The target was an MmcQ/YjbR family DNA-binding protein from Humibacillus sp. DSM 29435.

Target sequence: MKLDQVTEHLSALEGVHQREQGGLLRWTVRGRLVARQLDDDALVIRSGFTEREALIAEHPETFTVAPRFEAHMMVVVELGSASSAAVRGALDAAWSLQTQGRA

Starting nanobody binder, numbered sequentially along the chain: QVQLVESGGGSVQAGGSLRLSCAASGYTSSIATMAWFRQAPGKGDERVAVIKRSNGYTNYADSVKGRFTISQDNAKNTVYLQMNSLKPEDTALYYCASVYENSEYPEDTNWGQGTQVTVSS

Computed backbone of the complex, before any changes:
Amino acid sequence: MKLDQVTEHLSALEGVHQREQGGLLRWTVRGRLVARQLDDDALVIRSGFTEREALIAEHPETFTVAPRFEAHMMVVVELGSASSAAVRGALDAAWSLQTQGRA
Amino acid sequence: QVQLVESGGGSVQAGGSLRLSCAASGYTSSIATMAWFRQAPGKGDERVAVIKRSNGYTNYADSVKGRFTISQDNAKNTVYLQMNSLKPEDTALYYCASVYENSEYPEDTNWGQGTQVTVSS
């Protein structure tokens, strides 16, 4: 999946704002992070812990979590190996998580 | 910022129980999540349990499900890990971690120093 496809998907979600910080893109809704670039080839997506474990189990080539992220509700996506359907689903879930109050 | 102090570690026979505590101090009002991690000798870190402070949601590593319980006492800014039916493979240094609600970067994690748990067969 390419970054332009990520940008297109996120721009269609209600209330999502794209910003650039330090040469990397980030997307927020209601001031809360939905996703950000980790580098040119990877994203961090906001993800609940149960969802993250399921994503990694089903798509281990696409979703990972390094030890430094394991206390955060986040998952890492490698765009070059990514299933577009799985990534779109994870982005939608991140939007839902960040729009449902403080959770 | 936030300081985390673990306690309750020690030595116990297999099948025994221990209760770990992690007391948070400093700027605790924005903490969203607290977690227990462990590092066994020669192994990488494992997230053992996590609790979301706002609603009490918990999640556990498969290796500890049904044996370990994370809980919170928000009046004391403390989380607990009740460890039952302990096994030798539970031997590790146990860490507490906290994450602010709007944290976006892993370097924003607050770590405790850890407490040693040793389970003898």

All structures and binding effects described here were computed rather than measured.

Trial 1 made the mutation T109->Q in the binder's CDR3 loop, where the threonine hydrogen-bonded to target H72. The modelled interface deteriorated, and the starting design remained the incumbent, the best design so far. The variant could not be placed reliably on the target, but glutamine may have been too long and polar for the space beside H72.

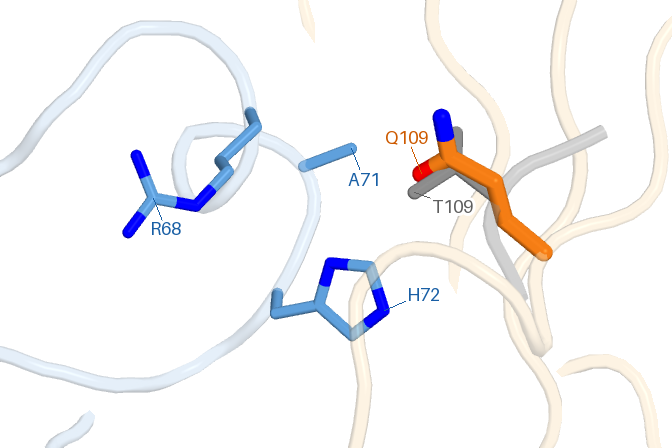
T109->Q near target R68, A71 and H72, with the old side chain gray, the new one orange and target residues blue. Throughout, dashed lines are the polar contacts of just the one model drawn; the discussion ignores those that don't recur across predictions.

In trial 2, E104->R replaced a CDR3 glutamate that formed a salt bridge with target R26, lay against L33 and made a backbone hydrogen bond to R36. The modelled interface deteriorated sharply, and no dependable binding geometry emerged. Reversing the charge probably turned attraction into repulsion on this arginine-rich part of the target.

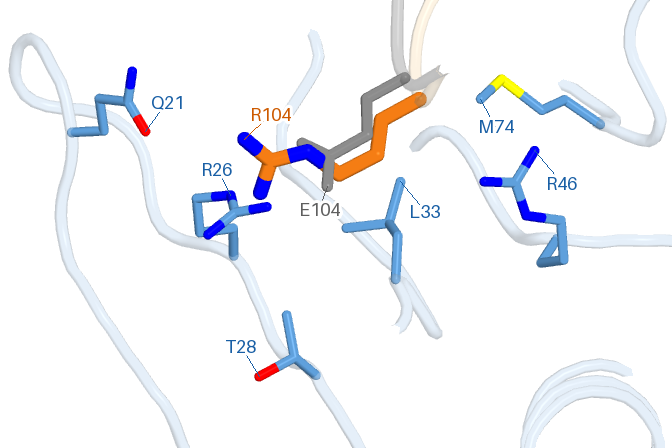
E104->R, overlaid on the incumbent's pose, near target R26, L33 and R46.

Trial 3 combined P106->Y and T109->N in CDR3. The proline had rested on target R68 and F69, and the threonine had hydrogen-bonded to H72. A large deterioration of the modelled interface followed. The binder's placement was uncertain, and this trial could not separate the added bulk at 106 from the new amide at 109.

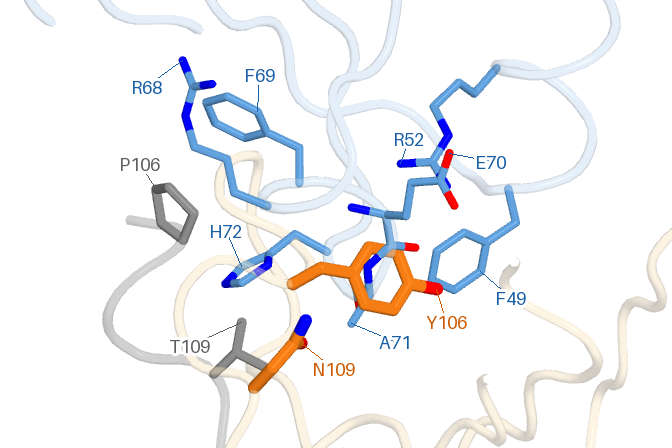
P106->Y and T109->N, overlaid on the incumbent's pose, near target R68, F69 and H72.

Trial 4 paired V99->D, at a CDR3 valine touching target A71 and H72, with E104->W, at the salt-bridge partner of target R26. The modelled interface deteriorated, leaving no trustworthy contacts to inspect. Putting a carboxylate into a nonpolar contact and removing an ion pair were both plausible costs, although neither was isolated.

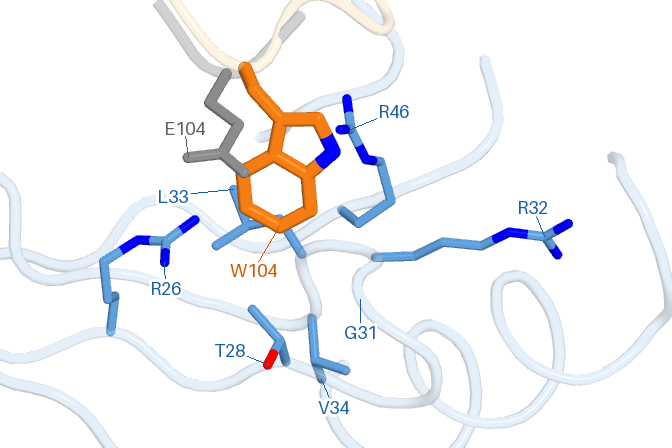
E104->W, overlaid on the incumbent's pose, near target R26, R32 and L33.

Trial 5 tested P106->Y alone, again at the contact with target R68 and F69. The modelled interface deteriorated severely, and the binding mode was unresolved. This mutation was therefore sufficient for a loss like that in trial 3. Tyrosine may have crowded the site, or the loop may have depended on proline's restricted backbone to hold its shape.

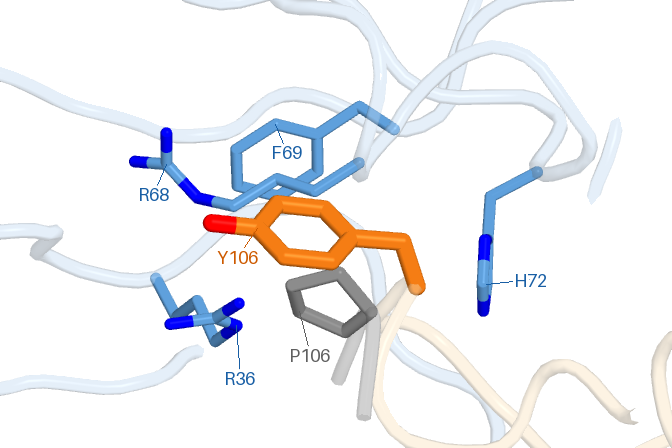
P106->Y, overlaid on the incumbent's pose, near target R36, R68, F69 and H72.

Y105->P and T109->R entered together in trial 6. The CDR3 tyrosine had leaned on target R36 and hydrogen-bonded through its backbone to H72, which was also the threonine's partner. The pair caused the modelled interface to deteriorate. Without a reliable complex, the reasons were speculative: proline could have bent the loop, and arginine brought a long, positive side chain toward target R68.

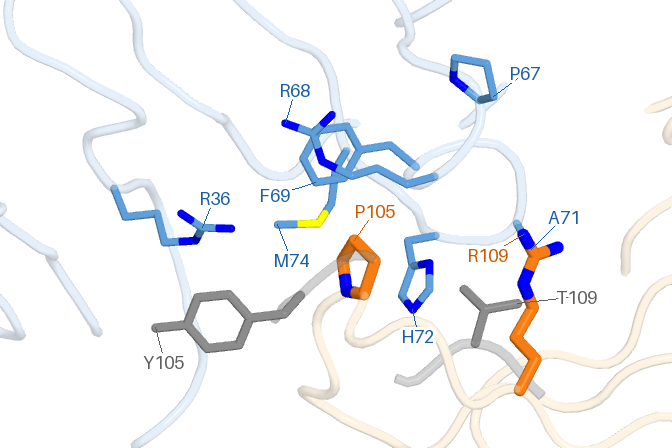
Y105->P and T109->R beside target R36, R68 and H72.

Trial 7 introduced V99->P where the valine met target A71 and H72. The modelled interface deteriorated, and the binder had no well-defined position. Proline is close to valine in size, but it lacks a backbone NH and restricts the chain, so it may have distorted the base of CDR3.

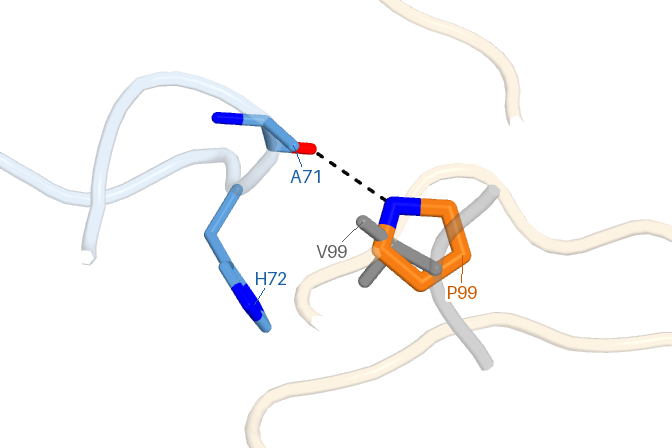
V99->P beside target A71 and H72.

Trial 8 changed two neighbours with Y105->F and P106->W. The tyrosine had contacted target R36 and H72, and the proline R68 and F69. Deterioration of the modelled interface was large, with no credible placement of the variant. The tryptophan was the likelier cause, since an aromatic ring at 106 had been costly by itself in trial 5, but the mutations were not separated.

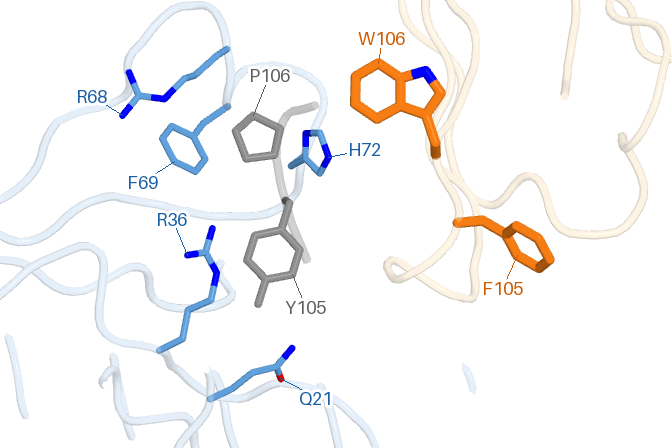
Y105->F and P106->W, overlaid on the incumbent's pose, near target R36, R68 and F69.

In trial 9, S103->G accompanied Y105->R. The CDR3 serine had hydrogen-bonded to target H72 and, through its backbone, to R46, while the tyrosine had contacted R36 and H72. The modelled interface was essentially unchanged, and the incumbent stayed. G103 kept the backbone bond to target R46 and R105 the one to H72, although both side-chain contacts disappeared. Binder T33 and Y57 gained hydrogen bonds to the target backbone at A71 and T50, respectively. Either these compensated, or positions 103 and 105 contributed mainly through their backbones.

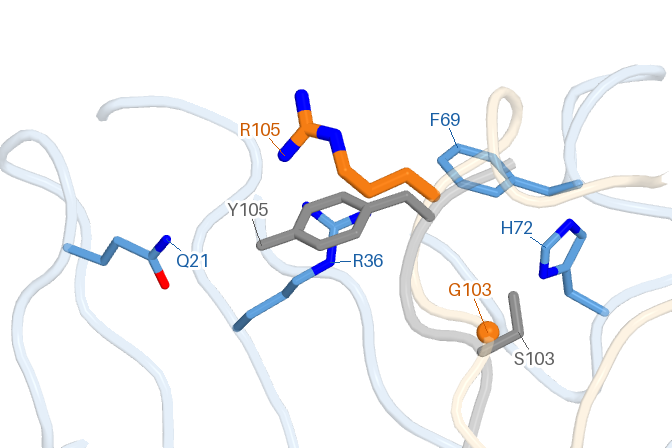
Y105->R and S103->G beside target R36, F69 and H72.

Trial 10 made N102->E at a CDR3 asparagine that only grazed target R46. The modelled interface improved, and the variant became the incumbent. E102 lay against target R32 and formed a salt bridge with it, while binder Y105 lost its backbone bond to target H72. The gain probably came from presenting another negative charge to the target's arginines.

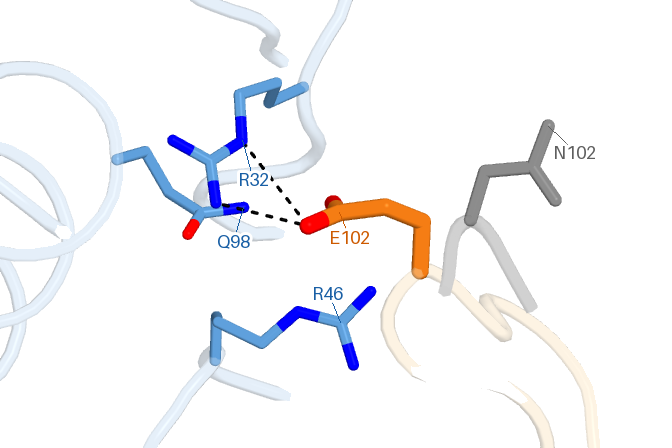
N102->E beside target R32, R46 and Q98.

Trial 11 combined T33->I in CDR1 with Y57->L in CDR2. In the incumbent, both residues touched target F49, and the tyrosine also contacted and hydrogen-bonded to E53. Together they improved the modelled interface, and both were carried forward. I33 packed against target F49 and M73, whereas L57 made no lasting contact. Binder N59 reached target F49, and binder K65 formed a salt bridge with target E53, although binder D62 brought a like charge near that glutamate. Binder R47 lost a salt bridge to target E70, and T109 its hydrogen bond to H72. Isoleucine plausibly suited the nonpolar patch better than threonine, but neither mutation could be credited alone.

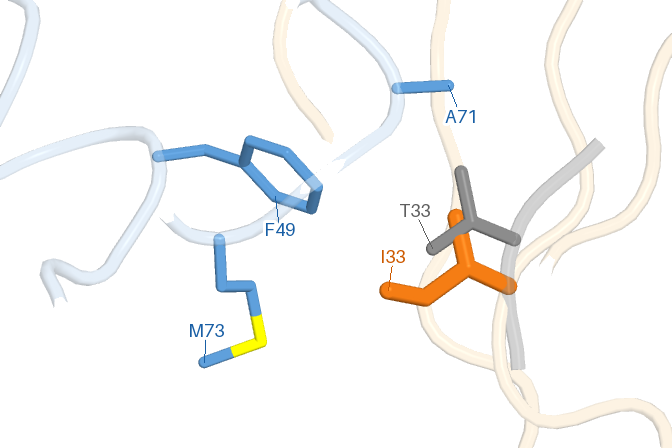
T33->I beside target F49, A71 and M73.

Trial 12 comprised S54->V, E104->I and Y105->F. The CDR2 serine had only brushed target A103, the glutamate had engaged R26, L33 and R36, and the tyrosine had met R36 and H72. The modelled interface deteriorated, so none was kept. V54 remained marginal and F105 preserved the tyrosine's contacts. I104 touched target L33, R36 and V44 but lost the R26 salt bridge and the backbone bond to R36. Among other shifts, binder K65 lost its pairing with target E53. Nonpolar packing apparently did not replace the glutamate's polar interactions, though that mutation was not isolated.

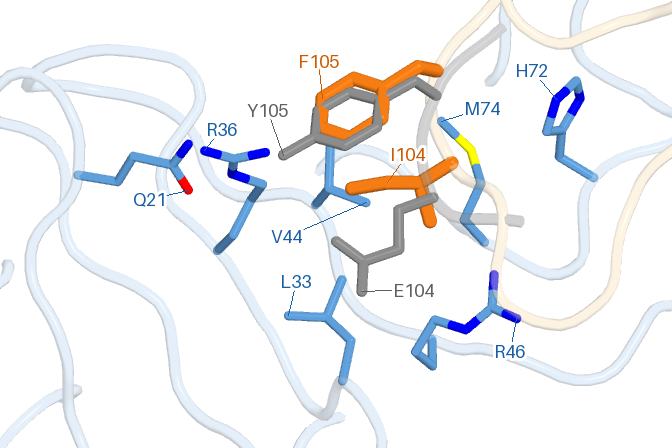
E104->I and Y105->F beside target L33, R36, V44 and H72.

In trial 13, K52->L replaced a CDR2 lysine lying against target M73, and E101->G removed a CDR3 side chain in faint contact with target R102. The modelled interface held about level, and neither mutation was adopted. L52 touched both F49 and M73 of the target, while G101 had no persistent partner. The extra packing may have mattered little, or been offset by the flexibility of glycine.

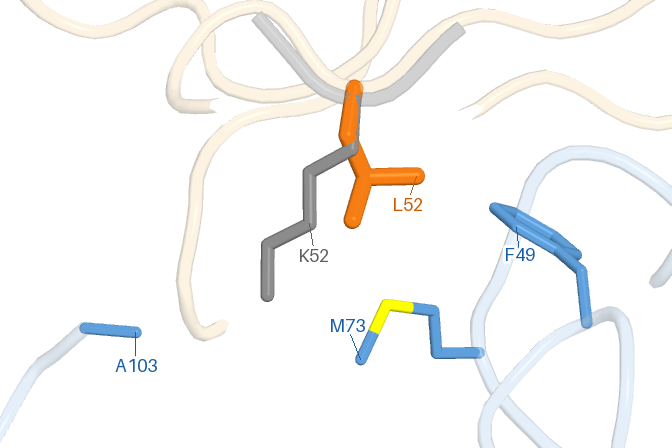
K52->L beside target F49, M73 and A103.

Trial 14 applied I33->Y, at the contact with target F49 and M73, and S103->Y, at the serine bonded to target R46 and H72. The modelled interface deteriorated greatly, and the prediction gave no settled arrangement. Either ring could have been too large for a site that had held a smaller residue.

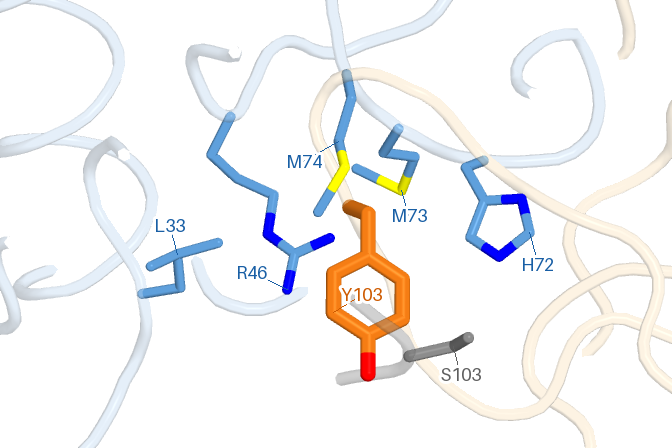
S103->Y, overlaid on the incumbent's pose, near target R46, H72 and M73.

Trial 15 joined K52->L with Y105->N and T109->I. The lysine had touched target M73, the tyrosine had contacted R36 and H72, and the threonine by now scarcely reached H72. The modelled interface improved, and all three mutations entered the incumbent. L52 spanned target F49 and M73, I109 packed against H72, and N105 kept only glancing contact with R36 and H72. Binder framework residue R47 gained a hydrogen bond to the backbone of target E70. Added nonpolar packing was a likely reason. Because K52->L had brought no net gain in trial 13, the CDR3 mutations may have contributed, but the individual shares were unknown.

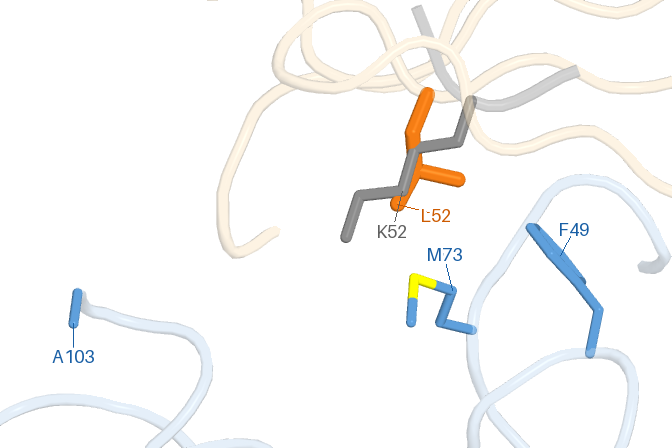
K52->L with target F49, M73 and A103.

Trial 16 made S103->D at a serine whose remaining contact was its backbone hydrogen bond to target R46. The result was a steep deterioration of the modelled interface. D103 only skimmed target R46 and H72, and the neighbouring binder E102 lost its packing and salt bridge with target R32 and a hydrogen bond to Q98. Despite the nearby arginines, an acid inserted between E102 and E104 probably repelled its neighbours and shifted the loop.

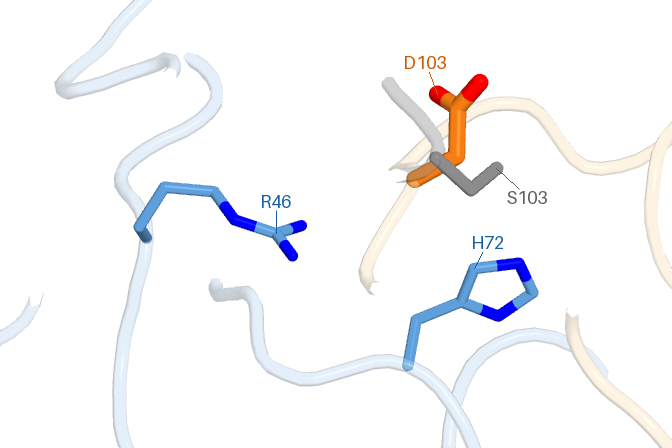
S103->D beside target R46 and H72.

In trial 17, E107->L replaced a CDR3 glutamate that formed a salt bridge with target R68 and rested against F69. The modelled interface deteriorated heavily, and the variant's contacts could not be assigned. Leucine might still have packed against a phenylalanine but could not pair with an arginine, which pointed to the lost charge as the cause.

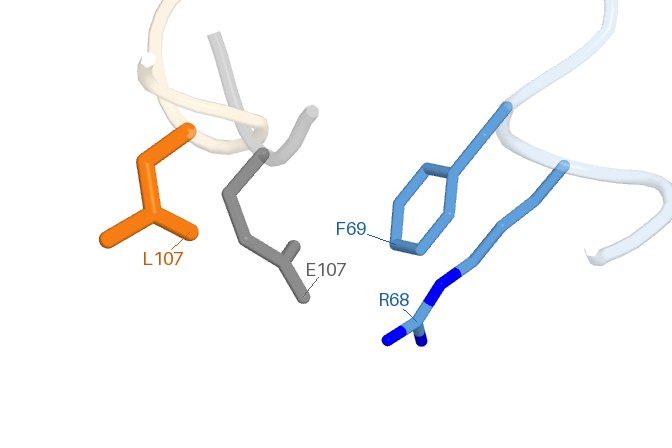
E107->L, overlaid on the incumbent's pose, near target R68 and F69.

Trial 18 combined A35->G, L52->N and P106->V. The CDR1 alanine had lightly touched target A71, the leucine had covered F49 and M73, and the proline had met F69 while bonding through its backbone to H72. The modelled interface deteriorated by a wide margin, and the incumbent was retained. No reliable structure was available to apportion the loss. A polar group on the nonpolar patch and a looser backbone at binder position 35 or 106 could each have contributed.

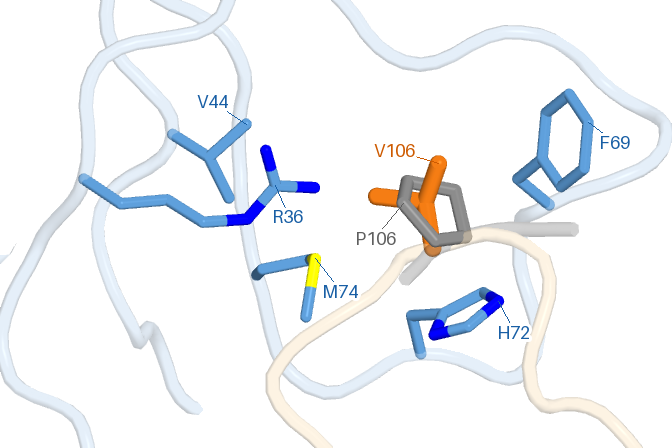
P106->V beside target R36, F69 and H72.

The best design overall came from trial 15 and carried T33->I, K52->L, Y57->L, N102->E, Y105->N and T109->I. Its modelled interface was greatly improved over the start and was predicted with moderate confidence.

Final sequence: QVQLVESGGGSVQAGGSLRLSCAASGYTSSIAIMAWFRQAPGKGDERVAVILRSNGLTNYADSVKGRFTISQDNAKNTVYLQMNSLKPEDTALYYCASVYEESENPEDINWGQGTQVTVSS

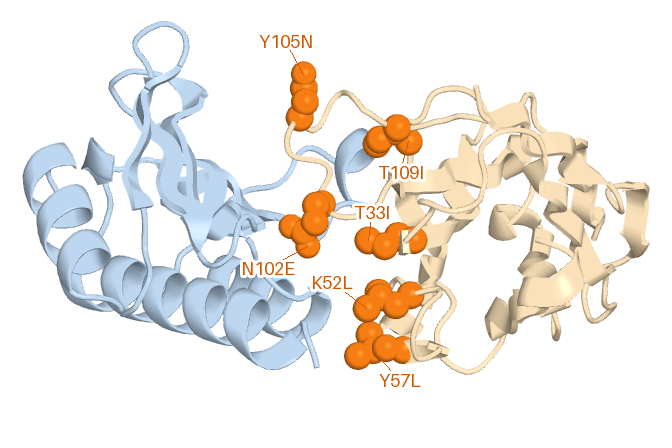
The whole final complex, with the target pale blue, the binder pale orange and side chains that differ from the start as orange spheres.

The predictions favored a binder with precisely placed CDR3 glutamates facing the target's arginines: E102 for R32 and R46, E104 for R26, and E107 for R68. They also favored medium-sized aliphatic side chains on the target's F49 and M73 patch, supplied by binder I33, V50 and L52. Binder V99 and I109 provided branched nonpolar packing against target H72, and P106 met F69 and H72, with framework F37 and R47 supporting the same stretch of the target. Binder position 103 appeared to need a small, uncharged residue that preserved the backbone bond to target R46, whereas the tyrosines at 57 and 105 were replaceable in combination with other mutations.

The predictions disfavored removing the binder's charge at 104 or 107, adding an acid at 103, or placing proline at 99 or glutamine at 109. Every variant that replaced P106 fared far worse. Tyrosine at 33 or 103, aspartate at 99 and asparagine at 52 were also suspect, although each was tested only alongside other mutations.